# Mutating a nanobody against a Castellaniella DUF3293 protein

The target is a DUF3293 domain-containing protein from an unclassified Castellaniella, possibly just one domain of it. Its site combines acidic loops with nonpolar patches and is engaged by the nanobody's framework and its binding loops CDR2 and CDR3.

Target sequence: MTNLAQAYQGARYYIDTPSPILIIIDQPQPDLQALHQQHRCTHSHILTPCNPHSRRLRPAANLRRLAALRHRLDILSATVLPTHNTDPTGQWPDEPGFWIAGLPPHTIRMLAKSFGQNAWVLCPADTIAQLQWAAG

Starting nanobody: QVQLVESGGGLVRPGGSLRLSCAASGSILSGATLGWYRQAPGKQRELVARINSNGFPVYADSVKGRFTISRDNAKNAVYLQMNSLKPEDTAVYYCNALDTYWDVKRYWGQGTQVTVSS

Backbone model:
Amino acid sequence: MTNLAQAYQGARYYIDTPSPILIIIDQPQPDLQALHQQHRCTHSHILTPCNPHSRRLRPAANLRRLAALRHRLDILSATVLPTHNTDPTGQWPDEPGFWIAGLPPHTIRMLAKSFGQNAWVLCPADTIAQLQWAAG
Amino acid sequence: QVQLVESGGGLVRPGGSLRLSCAASGSILSGATLGWYRQAPGKQRELVARINSNGFPVYADSVKGRFTISRDNAKNAVYLQMNSLKPEDTAVYYCNALDTYWDVKRYWGQGTQVTVSS
């Protein structure tokens, strides 16, 4: 496993509902099932546009990237909720992003590529989230 | 419809080795992520190892250096070589496939028991 893959695998992904939902890669999260029912989808995604190519940007640049991704998702008429991911080792800054209800994985792959992201999180119906790599 | 069939489980003494195999029906799995999860009594199912369509593996910390995952797309198969087995590795091991080509579908095998005991 590369250092980058290890970091993504170990990160904590929070869906920022009033009672936040914590997603840990490869672990079941039953609250995700209820969230899918609420938003009438069978799968979802978590994508951040921040810090492309795993290089830190200034906060203002990342805010512009968040606005740009939100605009793209609005054009797609996507249902979204805010997210943030944290690095429990403290090696990487928190990154805001979006939980995205539904949409085909290839659509998210294209968004990830256009925002220079190496990976995103797929949340399937069985509630066990898994990393997806933009390169395939 | 995809079916996964595991084999290779059994009883082995500590320090021993086993090789798990999982055969998948259907040709669609060449693009899928394949893997192994395990579940011990009273515990949640946990990732052991997975391997994406490009052959890039991910391992749980508890098995790194002891277990090796591999795939053979021509045979629609995934393998888990388990070396230096410990009693803590005792569990039902489930083959898993995540296919995202047309839809988002995860498939599970029925499981194969691995018991590490003196």

Residues are numbered sequentially along each chain. All structures and binding effects here are computed, and only experiments could confirm them. Each mutant is compared with the parent sequence, the best design up to that point.

## Tyr101→Gly/Trp102→Asp

Neither of these binder CDR3 aromatics touches the target steadily. The mutant is predicted to bind better and becomes the parent sequence. The replacements make no steady contact either, although binder Leu98 gains packing against target Pro124 and binder Tyr37 loses its hydrogen bond to target Asp26. Shedding bulk may help the loop settle.

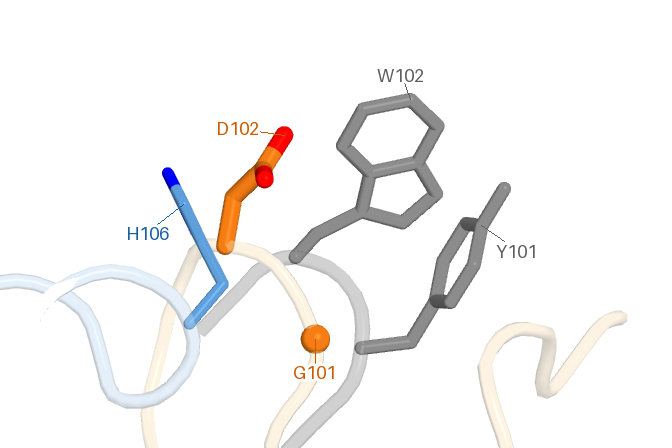
Tyr101→Gly/Trp102→Asp near target His106, with old side chains gray, new ones orange and target residues blue. In every panel, a dashed line is a polar contact in that particular model; the discussion ignores those that don't recur across predictions.

## Asn96→His

Binder Asn96, at the base of CDR3, has no lasting target contact. With histidine, predicted affinity falls sharply, and no reliable complex emerges. The larger ring may not fit among its current neighbors.

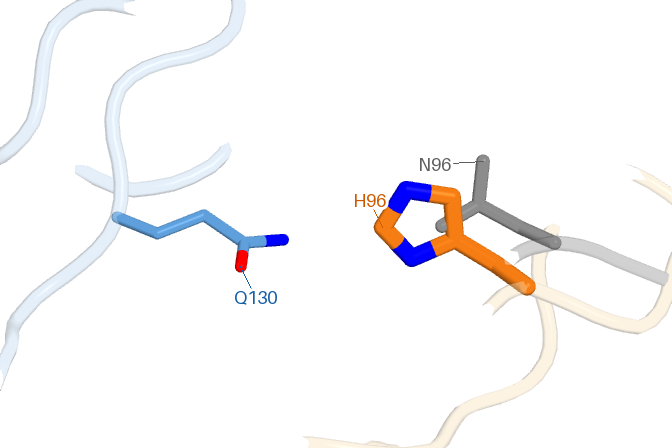
Asn96→His beside target Gln130.

## Ile28→Thr/Thr100→Val/Arg106→Gln

Binder Ile28 in CDR1 has no steady contact, and Thr100 in CDR3 rests on target Pro105. Binder Arg106 forms a salt bridge with target Asp126 and hydrogen bonds to Gln130 and the Ile128 backbone. This mutant comes out far behind in the prediction. Valine still meets Pro105, but glutamine retains only packing and a hydrogen bond with Asp126. Losing arginine's network is a plausible cost, though no mutation is isolated.

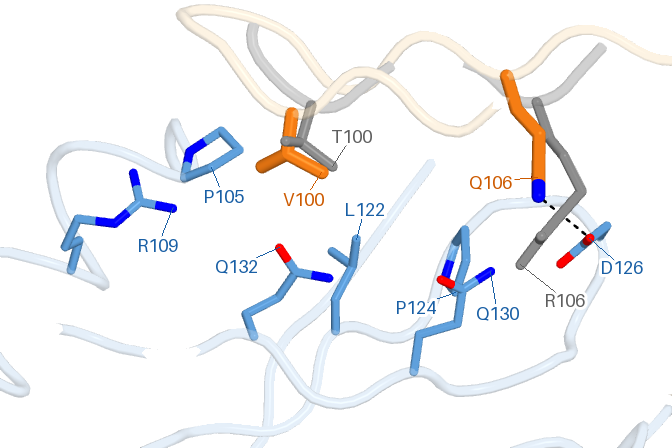
Thr100→Val/Arg106→Gln with target Pro105, Asp126 and Gln130.

## Leu98→Phe/Arg106→Glu

In CDR3, binder Leu98 lies against target Pro124 and Gln130, while Arg106 pairs with target Asp126. The mutant is predicted to bind much worse, with its placement uncertain. Glutamate could repel Asp126, and phenylalanine could crowd the interface.

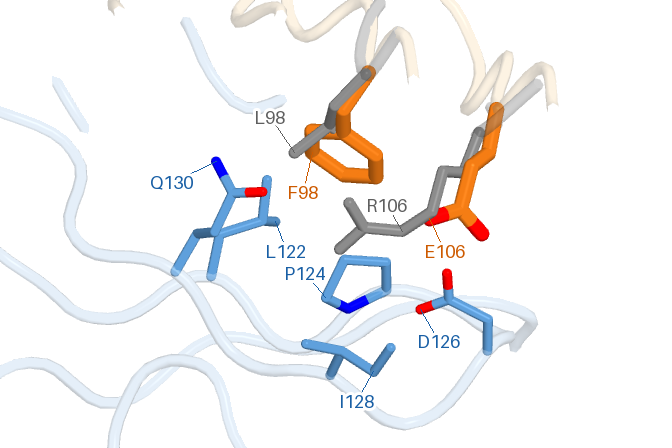
Leu98→Phe/Arg106→Glu overlaid on the parent's pose near target Pro124, Asp126 and Gln130.

## Thr33→Leu

Binder Thr33 in CDR1 only grazes target Gln130. The mutant underperforms in silico. Leucine packs against Gln130, while binder Arg50 stops doing so, suggesting competition for space around this polar residue.

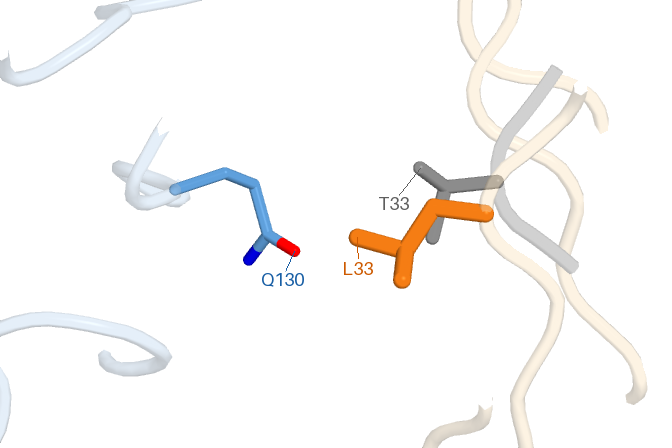
Thr33→Leu beside target Gln130.

## Asn96→His/Thr100→Val/Arg106→Ser

Binder Asn96 lacks a steady partner, Thr100 touches target Pro105, and Arg106 holds target Asp126. Predicted affinity rises substantially, and this mutant becomes the parent sequence. His96 and Ser106 both hydrogen-bond to Asp126, while Val100 covers target Pro105 and Leu122.

Histidine fared badly beside Arg106, so small serine may give it room to reach the carboxylate. Valine swaps a hydroxyl for a methyl, which suits its nonpolar partners, but its own share of the gain is unknown.

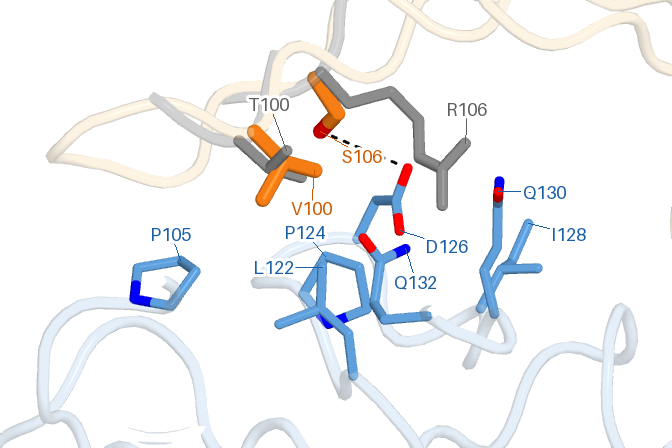
Thr100→Val/Arg106→Ser with target Pro105, Leu122 and Asp126.

## Asp102→Glu/Val104→Gly

In CDR3, binder Asp102 skims target Pro104 and Pro105, while Val104 nestles among target His43, Pro105, Leu122 and Pro124. The mutant falls far behind in the prediction and has no dependable pose. Glycine would leave that largely nonpolar patch unfilled, the likelier of the two causes.

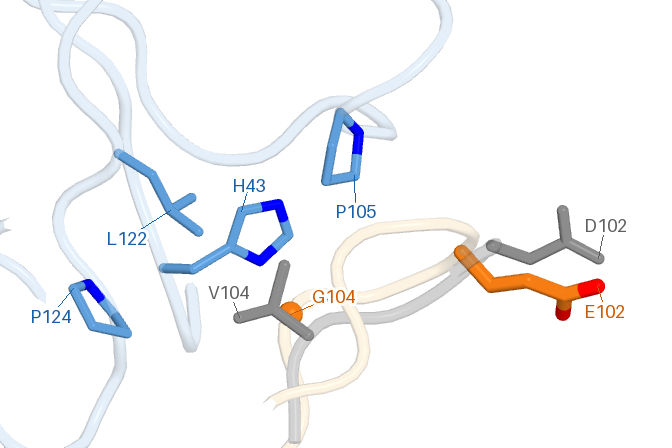
Asp102→Glu/Val104→Gly with target His43, Pro105, Leu122 and Pro124.

## Ser106→Asp

Binder Ser106 touches and hydrogen-bonds to target Asp126. Predicted affinity drops steeply, and the complex becomes uncertain. Replacing a hydrogen-bond donor with a carboxylate probably sets two negative charges against each other.

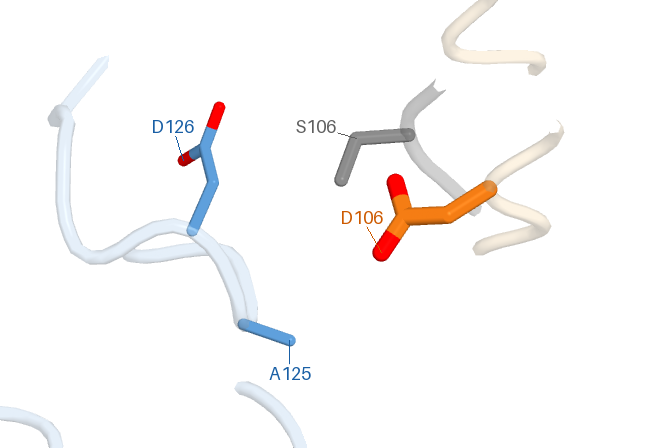
Ser106→Asp facing target Ala125 and Asp126.

## Asn54→Asp/Ser106→Gln

Binder Asn54 in CDR2 has no steady contact, whereas Ser106 bonds to target Asp126. This pair is predicted to bind worse. Glutamine keeps that bond and adds others to the backbone of target Ala125 and Asp126. However, binder Val100 loses target Leu122, and Val104 loses target Pro124. The longer side chain may shift CDR3, though Asp54 could also contribute.

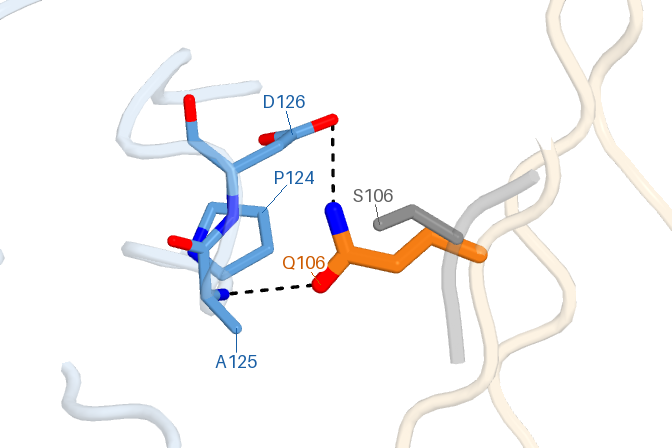
Ser106→Gln with target Pro124, Ala125 and Asp126.

## Gly101→Leu/Asp102→Phe/Asp103→Glu

In CDR3, binder Gly101 brushes target Pro105, Asp102 brushes Pro104 and Pro105, and Asp103 has no stable partner. The mutant underperforms badly in silico. The backbones of Leu101 and Phe102 hydrogen-bond to target Arg109 and His106, respectively, and Phe102 also leans on His106. These added contacts leave the loss unexplained.

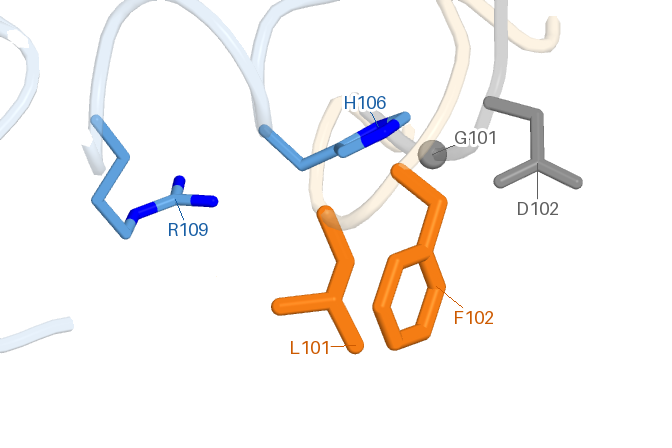
Gly101→Leu/Asp102→Phe with target His106 and Arg109.

## Val58→Ile/His96→Pro/Ser106→Asp

Binder Val58 in CDR2 touches target Met1, while His96 and Ser106 share target Asp126. The prediction puts this mutant far behind, without a trustworthy pose. Proline cannot donate histidine's hydrogen bond, and Asp106 was already costly alone, so little can be concluded about isoleucine.

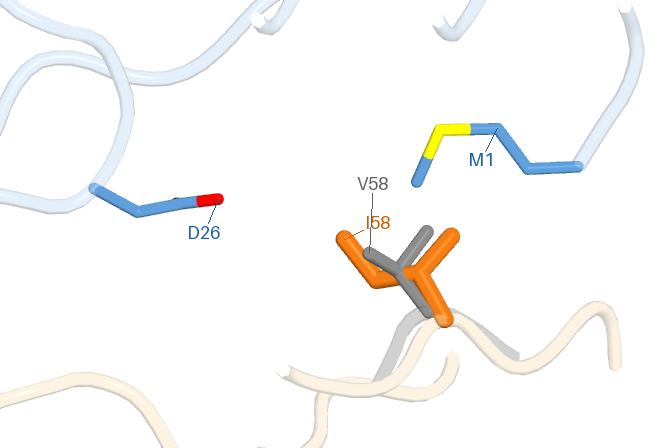
Val58→Ile overlaid on the parent's pose near target Met1 and Asp26.

## Thr33→Ala/Asp103→Ile/Val104→Ile

Binder Thr33 lightly touches target Gln130, Asp103 has no steady contact, and Val104 fills the patch around target Leu122. Predicted binding is much worse, and the docking is unresolved. The patch may be too snug for isoleucine, but either other mutation could be responsible.

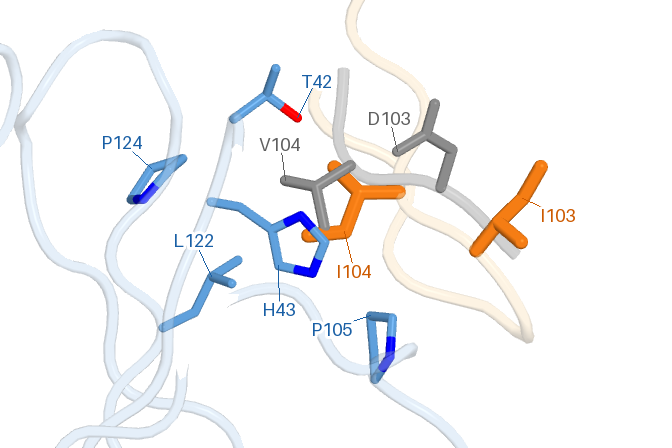
Asp103→Ile/Val104→Ile with target His43, Pro105, Leu122 and Pro124.

## Arg50→Lys

Binder Arg50 in CDR2 forms a salt bridge with target Asp26 and a hydrogen bond to target Gln9. The mutant outperforms in silico and becomes the parent sequence. Lysine preserves the salt bridge and bonds to target Gln130 instead of Gln9. Its compact charged tip may fit better between Asp26 and Gln130.

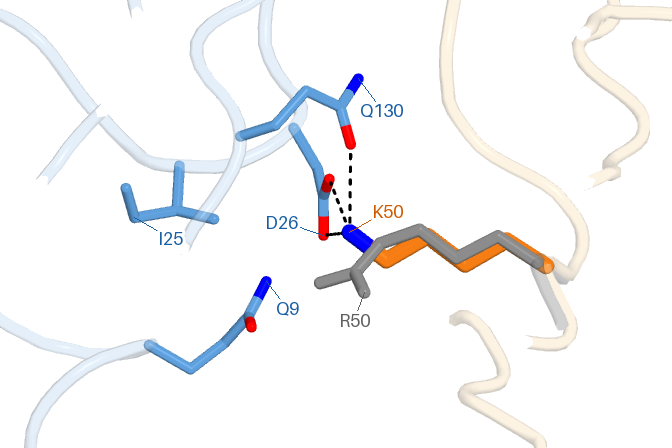
Arg50→Lys with target Gln9, Asp26 and Gln130.

## Ser106→Asp with Lys50 present

Binder Ser106 still hydrogen-bonds to target Asp126. This mutant is predicted to bind far worse and cannot be placed reliably. Repulsion from Asp126 again seems likely, whichever basic residue occupies binder position 50.

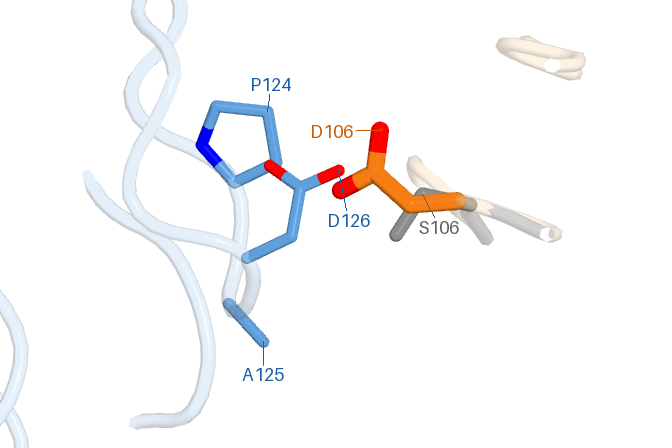
Ser106→Asp overlaid on the parent's pose near target Pro124, Ala125 and Asp126.

## Lys50→Trp/Leu98→Val/Ser106→Pro

Binder Lys50 links target Asp26 and Gln130, Leu98 covers target Pro124 and Gln130, and Ser106 bonds to target Asp126. Predicted affinity falls heavily, with no clear binding arrangement. Losing a positive charge, some nonpolar reach and a hydroxyl together probably weakens several anchors.

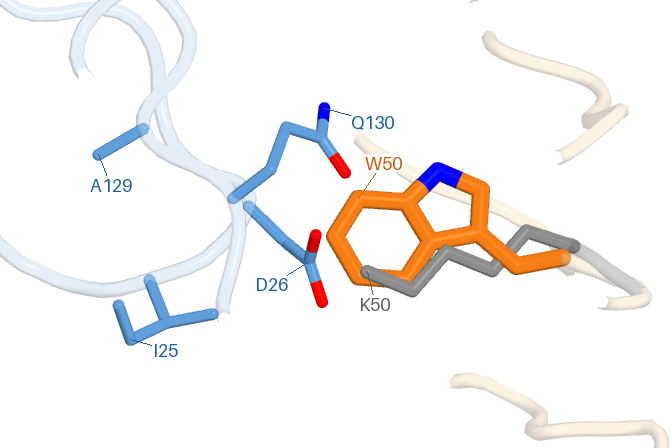
Lys50→Trp overlaid on the parent's pose near target Asp26 and Gln130.

## Val100→Lys/Gly101→Ile

Binder Val100 sits against target Pro105 and Leu122, and Gly101 just reaches Pro105. The mutant comes out behind in the prediction. Lysine keeps Leu122 and hydrogen-bonds to target Gln132 but gives up Pro105, while isoleucine finds no steady partner. The new bond may not repay the lost packing and glycine's flexibility.

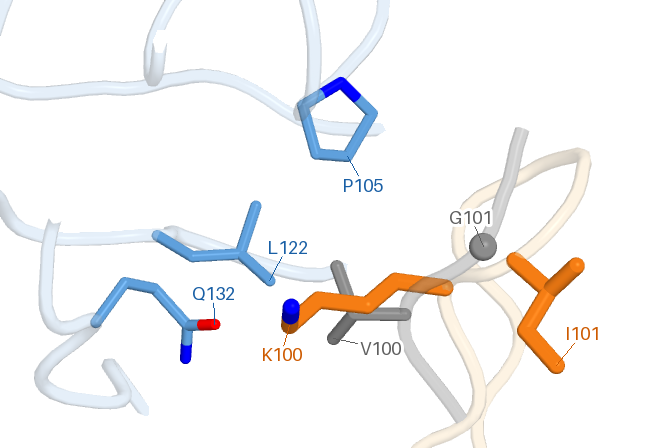
Val100→Lys/Gly101→Ile with target Pro105, Leu122 and Gln132.

## What this target wants from a binder

The best design carries Arg50→Lys/Asn96→His/Thr100→Val/Tyr101→Gly/Trp102→Asp/Arg106→Ser. It has a confidently modelled interface and is predicted to bind far better than the starting nanobody.

Final nanobody: QVQLVESGGGLVRPGGSLRLSCAASGSILSGATLGWYRQAPGKQRELVAKINSNGFPVYADSVKGRFTISRDNAKNAVYLQMNSLKPEDTAVYYCHALDVGDDVKSYWGQGTQVTVSS

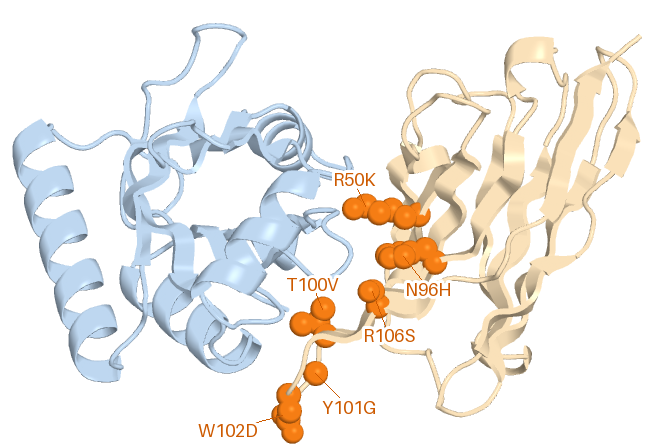
The final complex, with the target pale blue, the binder pale orange and mutated side chains as orange spheres.

The predictions favor hydrogen-bond donors around target Asp126, supplied by binder His96 and Ser106 as a pair, along with framework Trp108. Target Asp26 suits a positive partner, with lysine preferred over arginine at binder position 50. Medium-sized aliphatic residues, binder Leu98, Val100 and Val104, cover the patch around target Pro105, Leu122 and Pro124. Framework Tyr37 and Trp108 add packing against target Ile128.

The predictions disfavor an acid at binder position 106, histidine at 96 while Arg106 remains, and leucine at 33. Combinations that alter Val104 or put bulk back at 101 and 102 also fare poorly. Extra hydrogen bonds appear to help only when the central nonpolar packing is preserved.